# Fitting a helical minibinder to the protease Prp

How can a small, soluble protein cover a greasy surface and still satisfy the charged and polar groups around it? That was the problem posed by the ribosomal processing cysteine protease Prp from a Bacillota bacterium, where the site was mostly helical and rich in aliphatic side chains. The starting binder had 67 residues in three helices.

Target sequence: MTMIRIELYRTLHGEIKGFLVKGHAGMAEKGRDIVCAAVSVLTQTVVLGLTQYLGLQPEVKRKKGYLSCLLTQQEHREEVRAIFETMALGLKDIVGQYPDFVQMEEHRR

Starting binder: MSDEELEKEAEKAAKRLKEAFKEADDNEENQRLRRRTRYELEAFSEIFSRLGGISLAELIRRFAEEL

Predicted structure:
């Protein structure tokens, strides 16, 4: 049984600068499919917001069951914060509801 | 990835989520996740619309409405 793992990257000042999600694809036991799908739609929406809404160029890596997004640009800090923190709140709530399927770690650098 | 490819991936994720909820048991835990996810998508849509991202805001709002 594969666990969904979320890594949230924060600066030393506490600002989110990126994330990594893995294990959210493939065959899953019943109940895990909706969790995988919810995590996927929330994280993909962030990438759209950073690219299409703000016109930024985050470093994005995508493959089956894996998505990472890292933003080094400093533009639009308030909007970036709003997008990332909205995602983080949603993902934390999902982790709290489905701890057997999803885990999150936060890293400061 | 092009903007078109990113939109297609997001739309695929939203469609997959909608179908997953159709197949899932109708219980309070799953309905809570559905409501939470809809709320998050609505919040994203509101953020995008504030600064003129109307097309993206409408796309994300549709994901929420169809959920």
């Amino acid at each position: 049984m594969t666990m969904i793992r979320i890594e949230l990257y924060r600066t030393l000042h506490g600002e989110i600068k990126g994330f990594l999600v893995k294990g959210h694809a493939g065959m899953a036991e019943k109940g895990r499919d909706i969790v995988c799908a919810a995590v996927s739609v929330l994280t993909q929406t962030v990438v759209l917001g950073l690219t299409q809404y703000l016109g930024l160029q985050p470093e994005v890596k995508r493959k089956k069951g894996y998505l990472s997004c890292l933003l080094t640009q400093q533009e639009h800090r308030e909007e970036v914060r709003a997008i990332f923190e909205t995602m983080a709140l949603g993902l934390k709530d999902i982790v709290g509801q489905y701890p057997d399927f999803v885990q999150m770690e936060e890293h400061r650098r | 990835m092009s903007d078109e490819e990113l939109e297609k991936e997001a739309e695929k994720a939203a469609k997959r989520l909608k179908e997953a909820f159709k197949e899932a048991d109708d219980n309070e835990e799953n309905q809570r996740l559905r409501r939470r996810t809809r709320y998050e998508l609505e919040a994203f849509s509101e953020i995008f619309s504030r600064l003129g991202g109307i097309s993206l805001a409408e796309l994300i709002r549709r994901f929420a409405e169809e959920l």

Every structure and every change in binding described here came from computation, and none from measurement. Each variant was compared with the reference, the best design up to that point. Swaps always refer to the binder.

## 1. L6F/L33A/E40I

L6, in the binder's first helix, lay against Prp's V47 and T51. In the second helix, L33 nestled among the target's I34, V35, A38, I94 and Y98, while E40 touched its L42 and hydrogen-bonded to its G90 backbone. The modelled interface deteriorated sharply.

F6 reached more target residues, but A33 kept only Y98 and I40 lost the hydrogen bond. Emptying the hydrophobic cluster around position 33 was a plausible cause, though no swap was isolated.

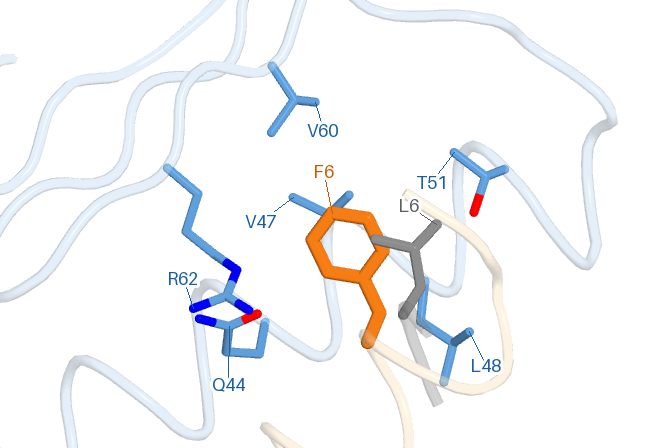
L6F near Prp's V47, L48 and T51, with the old side chain gray, the new one orange and target residues blue. In every panel, a dashed line is a polar contact in that particular model; the text follows the consensus of the predictions, so the two can differ.

## 2. F21I/I60S

F21 rested on Prp's I34, and I60, in the third helix, on its T45. This variant was a far poorer predicted binder.

No reliable bound arrangement emerged. Shrinking both hydrophobic side chains may have weakened the interface or the binder's own core.

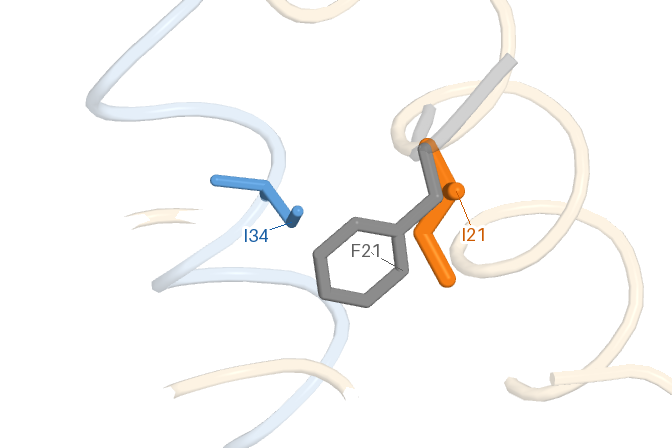
F21I beside the target's I34.

## 3. A13V/E29D/L33G

A13 sat against Prp's S40 and V41, E29 made backbone hydrogen bonds with its Q97 and Y98, and L33 filled the neighbouring cluster. The combination was predicted to be severely damaging.

The binder could not be placed with confidence. Glycine removes the side chain and destabilizes helices, so L33G was a suspect, although valine might also have crowded position 13.

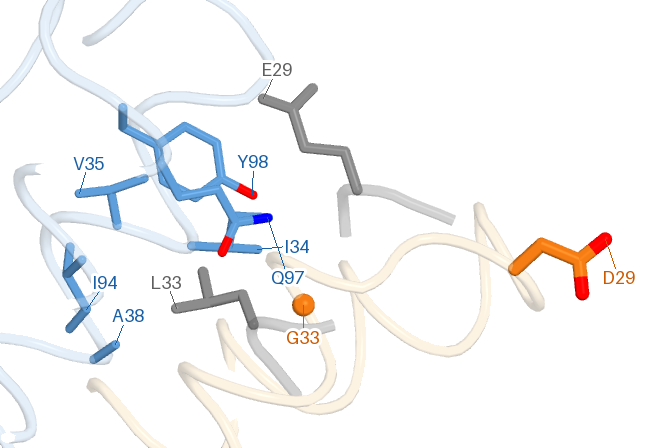
L33G and E29D, laid onto the earlier design's pose, near Prp's I34, I94, Q97 and Y98.

## 4. R32K/F48A/L51E

R32 formed a salt bridge with Prp's D93 and a hydrogen bond with its Q97. F48 covered the target's T45, G49, Y53 and I83, and L51 touched its Y53 and E79. The variant was predicted to bind much worse.

K32 only grazed Q97, A48 retained just Y53, and E51 put a negative charge near E79. Lost pairing, lost burial and repulsion could all have contributed.

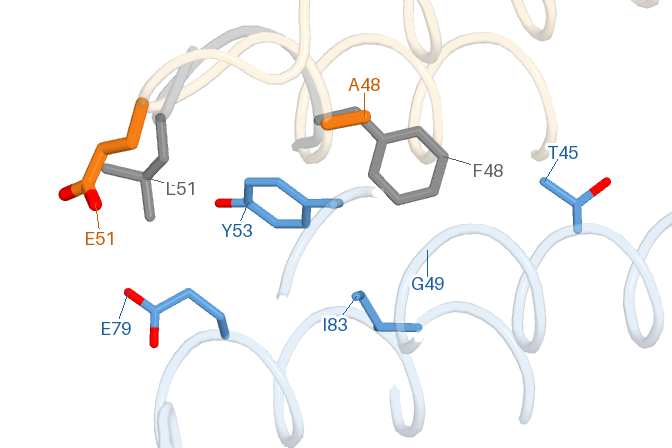
F48A and L51E with the target's T45, Y53, E79 and I83.

## 5. R16S/D25T

R16 brushed Prp's A37, while D25, in a binder loop, paired with its K30. These swaps were expected to reduce affinity greatly.

S16 remained marginal and T25 had no stable partner. Elsewhere, binder R32 lost its bonds to Prp's D93 and Q97, and binder E40 approached the like-charged D93. The damage may have been indirect, since the local changes hardly explained its size.

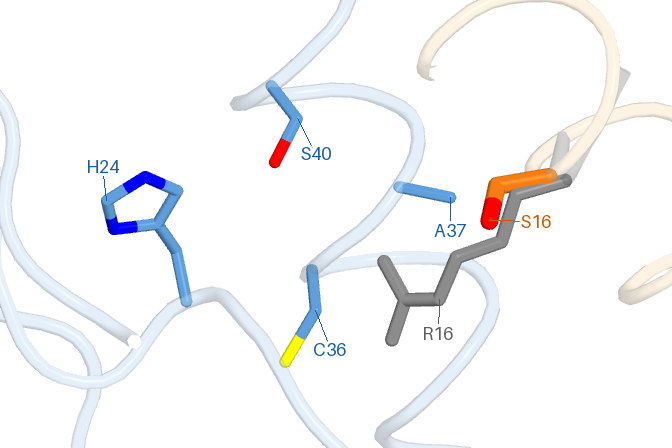
R16S near Prp's C36, A37 and S40.

## 6. M1D/R36L/G53W

M1 lay against Prp's R62, R36 formed a salt bridge with its D93, and the binder's loop residue G53 skimmed the target's Y53. The modelled interface deteriorated badly.

No dependable complex was found. Leucine cannot pair with aspartate, and tryptophan might have strained a loop suited to glycine.

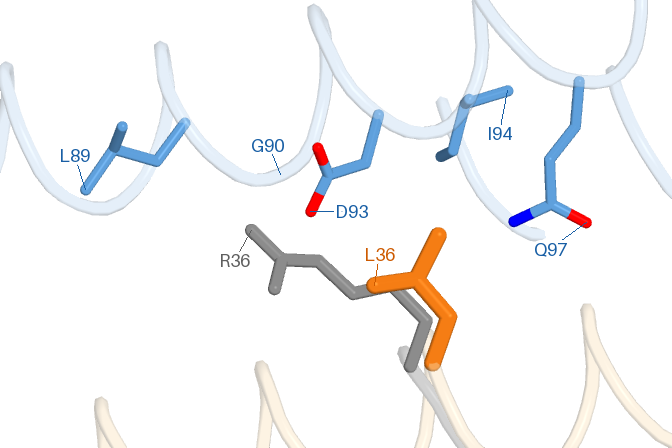
R36L near the target's G90, D93 and Q97.

## 7. T37V

T37, in the second helix, made only glancing contact with Prp's A38 and V41. This swap was predicted to be advantageous, and it entered the reference.

V37 settled against A38, and binder L41 gained contact with the target's V41. Valine has nearly threonine's shape, with a methyl replacing the hydroxyl, which probably suited this nonpolar patch.

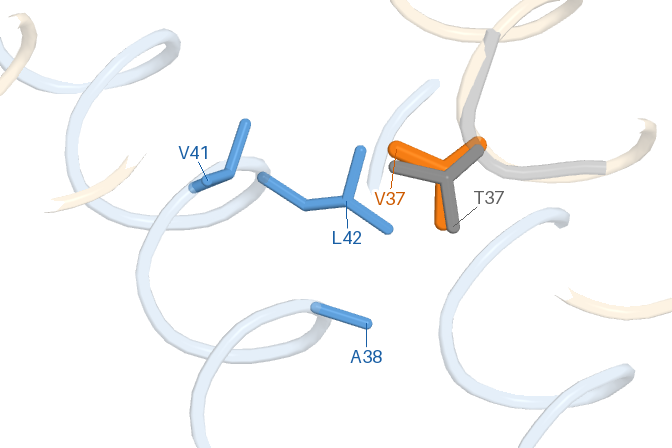
T37V with Prp's A38, V41 and L42.

## 8. E7Q/E9Q/A10D

Along the first helix, E7 hydrogen-bonded to Prp's Q52, E9 leaned on its R62, and A10 touched its L48. The result was a poorer predicted binder.

Both glutamines made only faint contact, and binder D3 lost its backbone bond to Q52. D10 hydrogen-bonded to the target's T45 but also pressed against L48, where burying a carboxylate may have cost more than those bonds repaid.

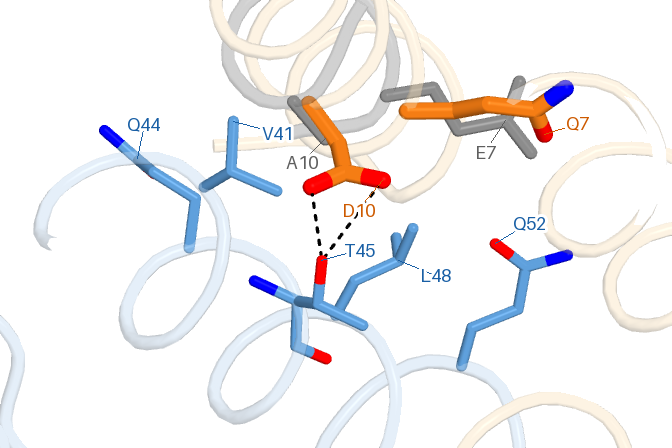
A10D and E7Q near the target's T45, L48 and Q52.

## 9. L33I/F44M/I47S

L33 occupied its hydrophobic cluster, F44 spanned Prp's T45, V46, I83, T86 and M87, and I47 rested on its A82, with a backbone bond to its Y53. The variant was predicted to bind far worse.

On the target, I33 lost V35, M44 lost V46 and I83, and S47 kept only the backbone bond. Packing thinned at all three positions, suggesting that shape mattered as well as hydrophobicity.

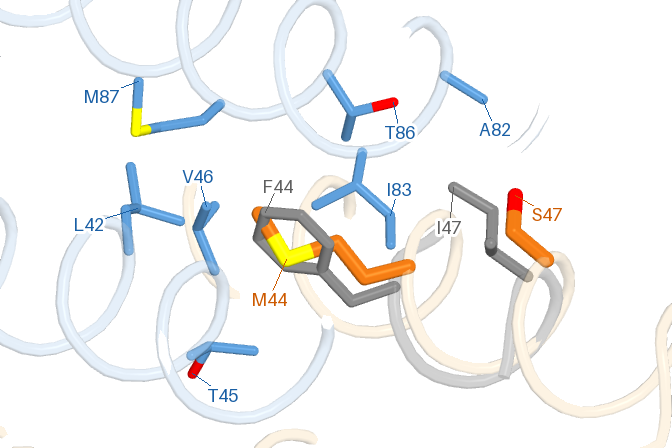
F44M and I47S with Prp's V46, A82, I83 and M87.

## 10. R32Y/F44Y

R32 was a charged partner for Prp's D93, and F44 sat among its V46, I83 and M87. The two tyrosines were predicted to be highly damaging.

No convincing binding geometry remained. One swap removed a positive charge and the other would have brought a hydroxyl into largely nonpolar surroundings; either could have been responsible.

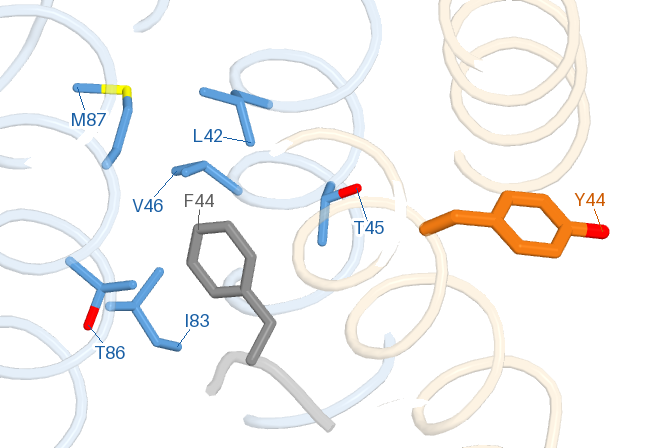
F44Y, laid onto the earlier design's pose, among the target's V46, I83, T86 and M87.

## 11. L6M/L41W/I60S

The binder's L6 touched Prp's V47 and T51, its L41 met Prp's V41, and its I60 met Prp's T45. A large drop in affinity was expected from these swaps.

The binder's position was left uncertain. Tryptophan may have been too bulky, and I60S had now appeared in two such variants, though never alone.

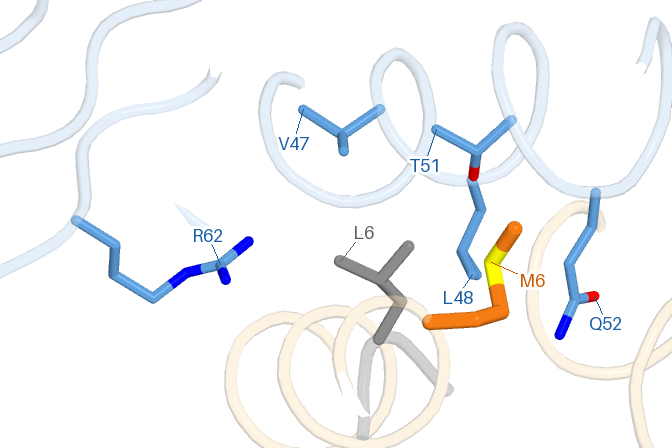
L6M, laid onto the earlier design's pose, near Prp's V47, L48 and T51.

## 12. A20S/A24Q

A20 lay against Prp's D33 and I34, and A24, in the following loop, also touched I34. The modelled interface deteriorated greatly.

S20 gained a hydrogen bond to the target's D33, and Q24 one to its K30 backbone. Yet binder N30 lost its contacts and binder R32 its salt bridge. Larger, polar side chains may have disturbed the close fit around Prp's I34.

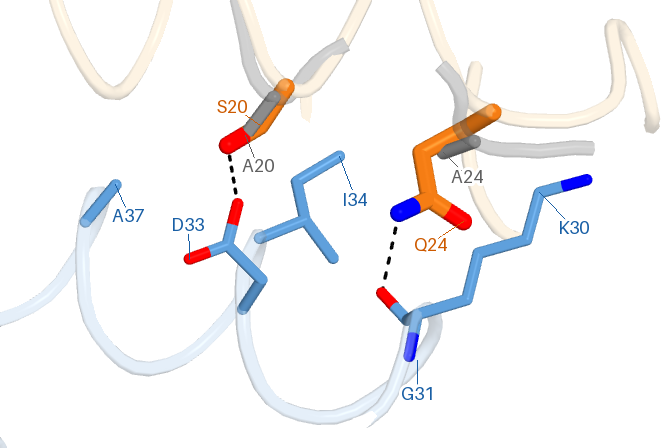
A20S and A24Q beside the target's K30, D33 and I34.

## 13. I47M/F48W

I47 touched Prp's A82 and bonded through its backbone to Prp's Y53, while F48 covered the target's T45, G49, Y53 and I83. This was a much poorer predicted binder.

M47 reached the target's I83 and T86 but lost the backbone bond, and W48 no longer touched T45. The extra reach and bulk probably shifted a closely fitted stretch of helix.

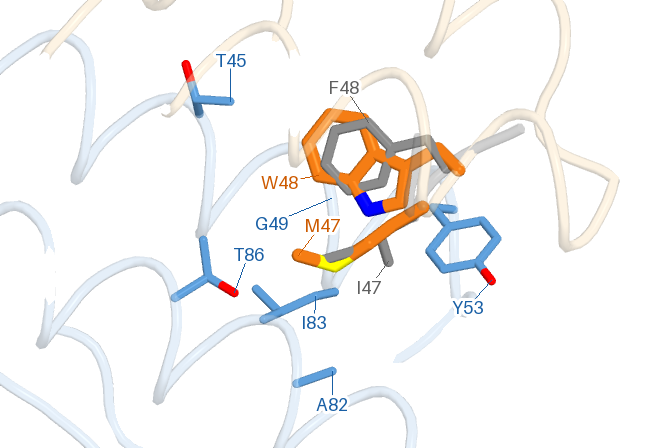
I47M and F48W with Prp's T45, Y53, A82 and I83.

## 14. L6V/E7R/E29Q

L6 touched Prp's V47 and T51, E7 hydrogen-bonded to its Q52, and E29 lay along its Q97 and Y98. The variant was predicted to bind better and became the reference, with T37V retained.

V6 contacted the target's V47 and L48, R7 merely brushed L48 and Q52, and Q29 hydrogen-bonded to the Q97 backbone while still engaging Y98. An amide can donate to a backbone carbonyl, which might have helped, but the credit could not be divided.

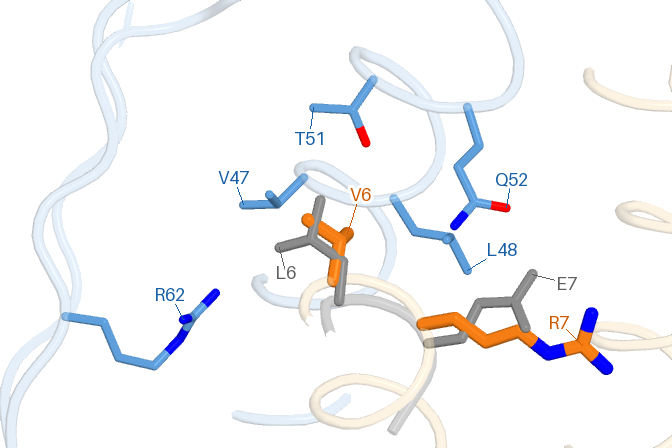
L6V and E7R near the target's V47, L48 and Q52.

## 15. R16Q/I47L/F48L

R16 grazed Prp's A37, I47 met its Y53, A82 and I83, and F48 covered the adjoining patch. Together the swaps were predicted to be damaging.

Q16 stayed peripheral, L47 lost the backbone bond to Y53, and L48 kept only Y53. Binder F44 also lost the target's V46, T86 and M87. Leucine apparently could not replace the broad phenyl ring, although the swap at position 47 may have shared the blame.

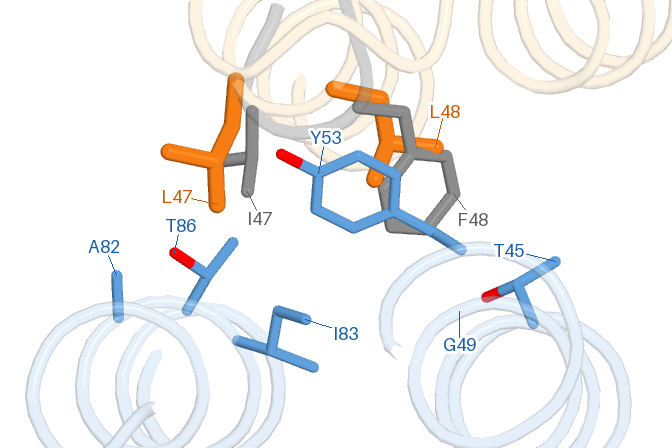
I47L and F48L with Prp's T45, Y53, A82 and I83.

## 16. E9Q

E9 leaned on Prp's R62. The swap was predicted to be tolerated, without a gain, so the reference stayed.

Q9 kept the same contact, suggesting that charge was dispensable here and that variant 8 had suffered from its other swaps.

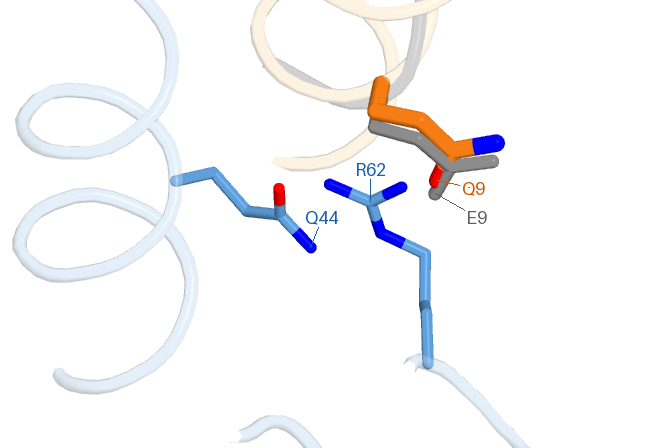
E9Q near the target's Q44 and R62.

## 17. L17V/D25P/N30A

L17 covered Prp's A37, A38 and V41, D25 now only skimmed its K30, and N30 touched its I34 and hydrogen-bonded to its Y98. Expected affinity stayed about level, and the swaps were not kept.

V17 lost A38, P25 had no lasting contact, and A30 lost the hydrogen bond. Gains elsewhere, including a salt bridge from binder E9 to Prp's R62, may have compensated.

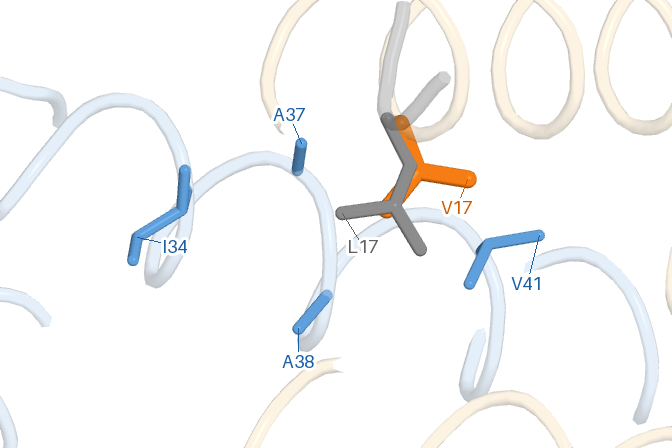
L17V with Prp's A37, A38 and V41.

## 18. E40W

E40 lay against Prp's L42, T86 and G90, hydrogen-bonding to the G90 backbone. The modelled interface was about as good with tryptophan, leaving the reference unchanged.

W40 covered the target's T86, L89 and G90 and hydrogen-bonded to its D93, while binder R32 lost its salt bridge there. Gains and losses seemed to cancel.

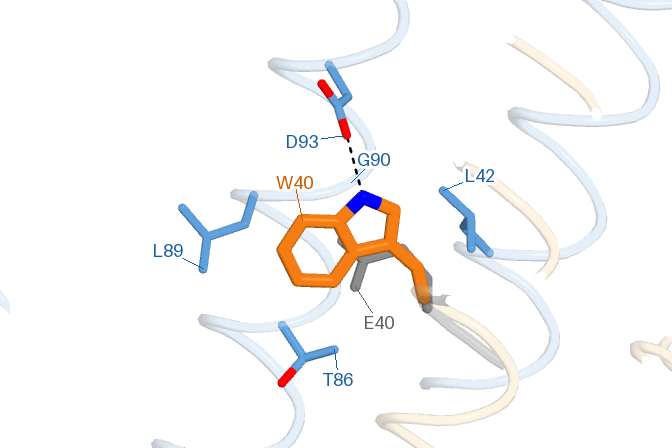
E40W among the target's T86, L89, G90 and D93.

## 19. D3N/L51G

D3 touched Prp's Q52 and made a backbone hydrogen bond with it, while L51 rested on the target's Y53 and E79. The pair was expected to enhance affinity and was adopted.

N3 preserved the contacts with Q52, G51 scarcely reached Y53, and binder E40 lost its bond to Prp's G90. The contacts did not explain the improvement.

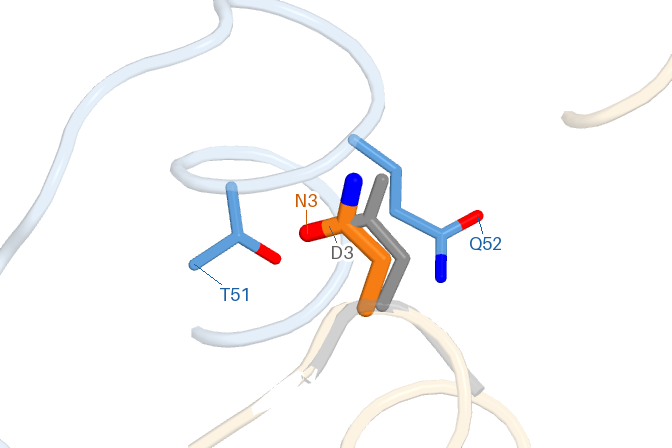
D3N beside Prp's T51 and Q52.

## What Prp asked of a binder

The best design combined D3N/L6V/E7R/E29Q/T37V/L51G. It was a far better predicted binder than the start, with a confidently modelled interface.

Final binder: MSNEEVRKEAEKAAKRLKEAFKEADDNEQNQRLRRRVRYELEAFSEIFSRGGGISLAELIRRFAEEL

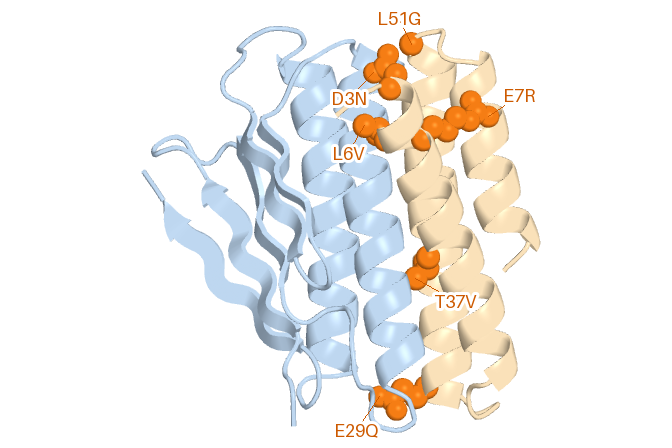
The final complex, with Prp pale blue, the binder pale orange and the side chains that differ from the start as orange spheres.

The predictions favored a closely fitted hydrophobic face on the binder's second helix: leucine at 33 against Prp's I34, I94 and Y98, phenylalanines at 44 and 48 over its T45 and I83, and isoleucine at 47 beside its Y53 and A82. Arginines at binder positions 32 and 36 complemented the target's D93. Most of this evidence came from combined swaps; the only isolated gain was valine at 37, facing Prp's A38.

Elsewhere on the binder, the predictions favored keeping alanines at 20 and 24 and hydrophobic side chains at 21 and 60. Positions 9 and 40 tolerated quite different chemistry, and the improved variants carried neutral amides at 3 and 29. They disfavored shrinking or enlarging the central hydrophobic residues, placing acids against Prp's L48 or E79, and adding hydrogen bonds at the expense of a close fit.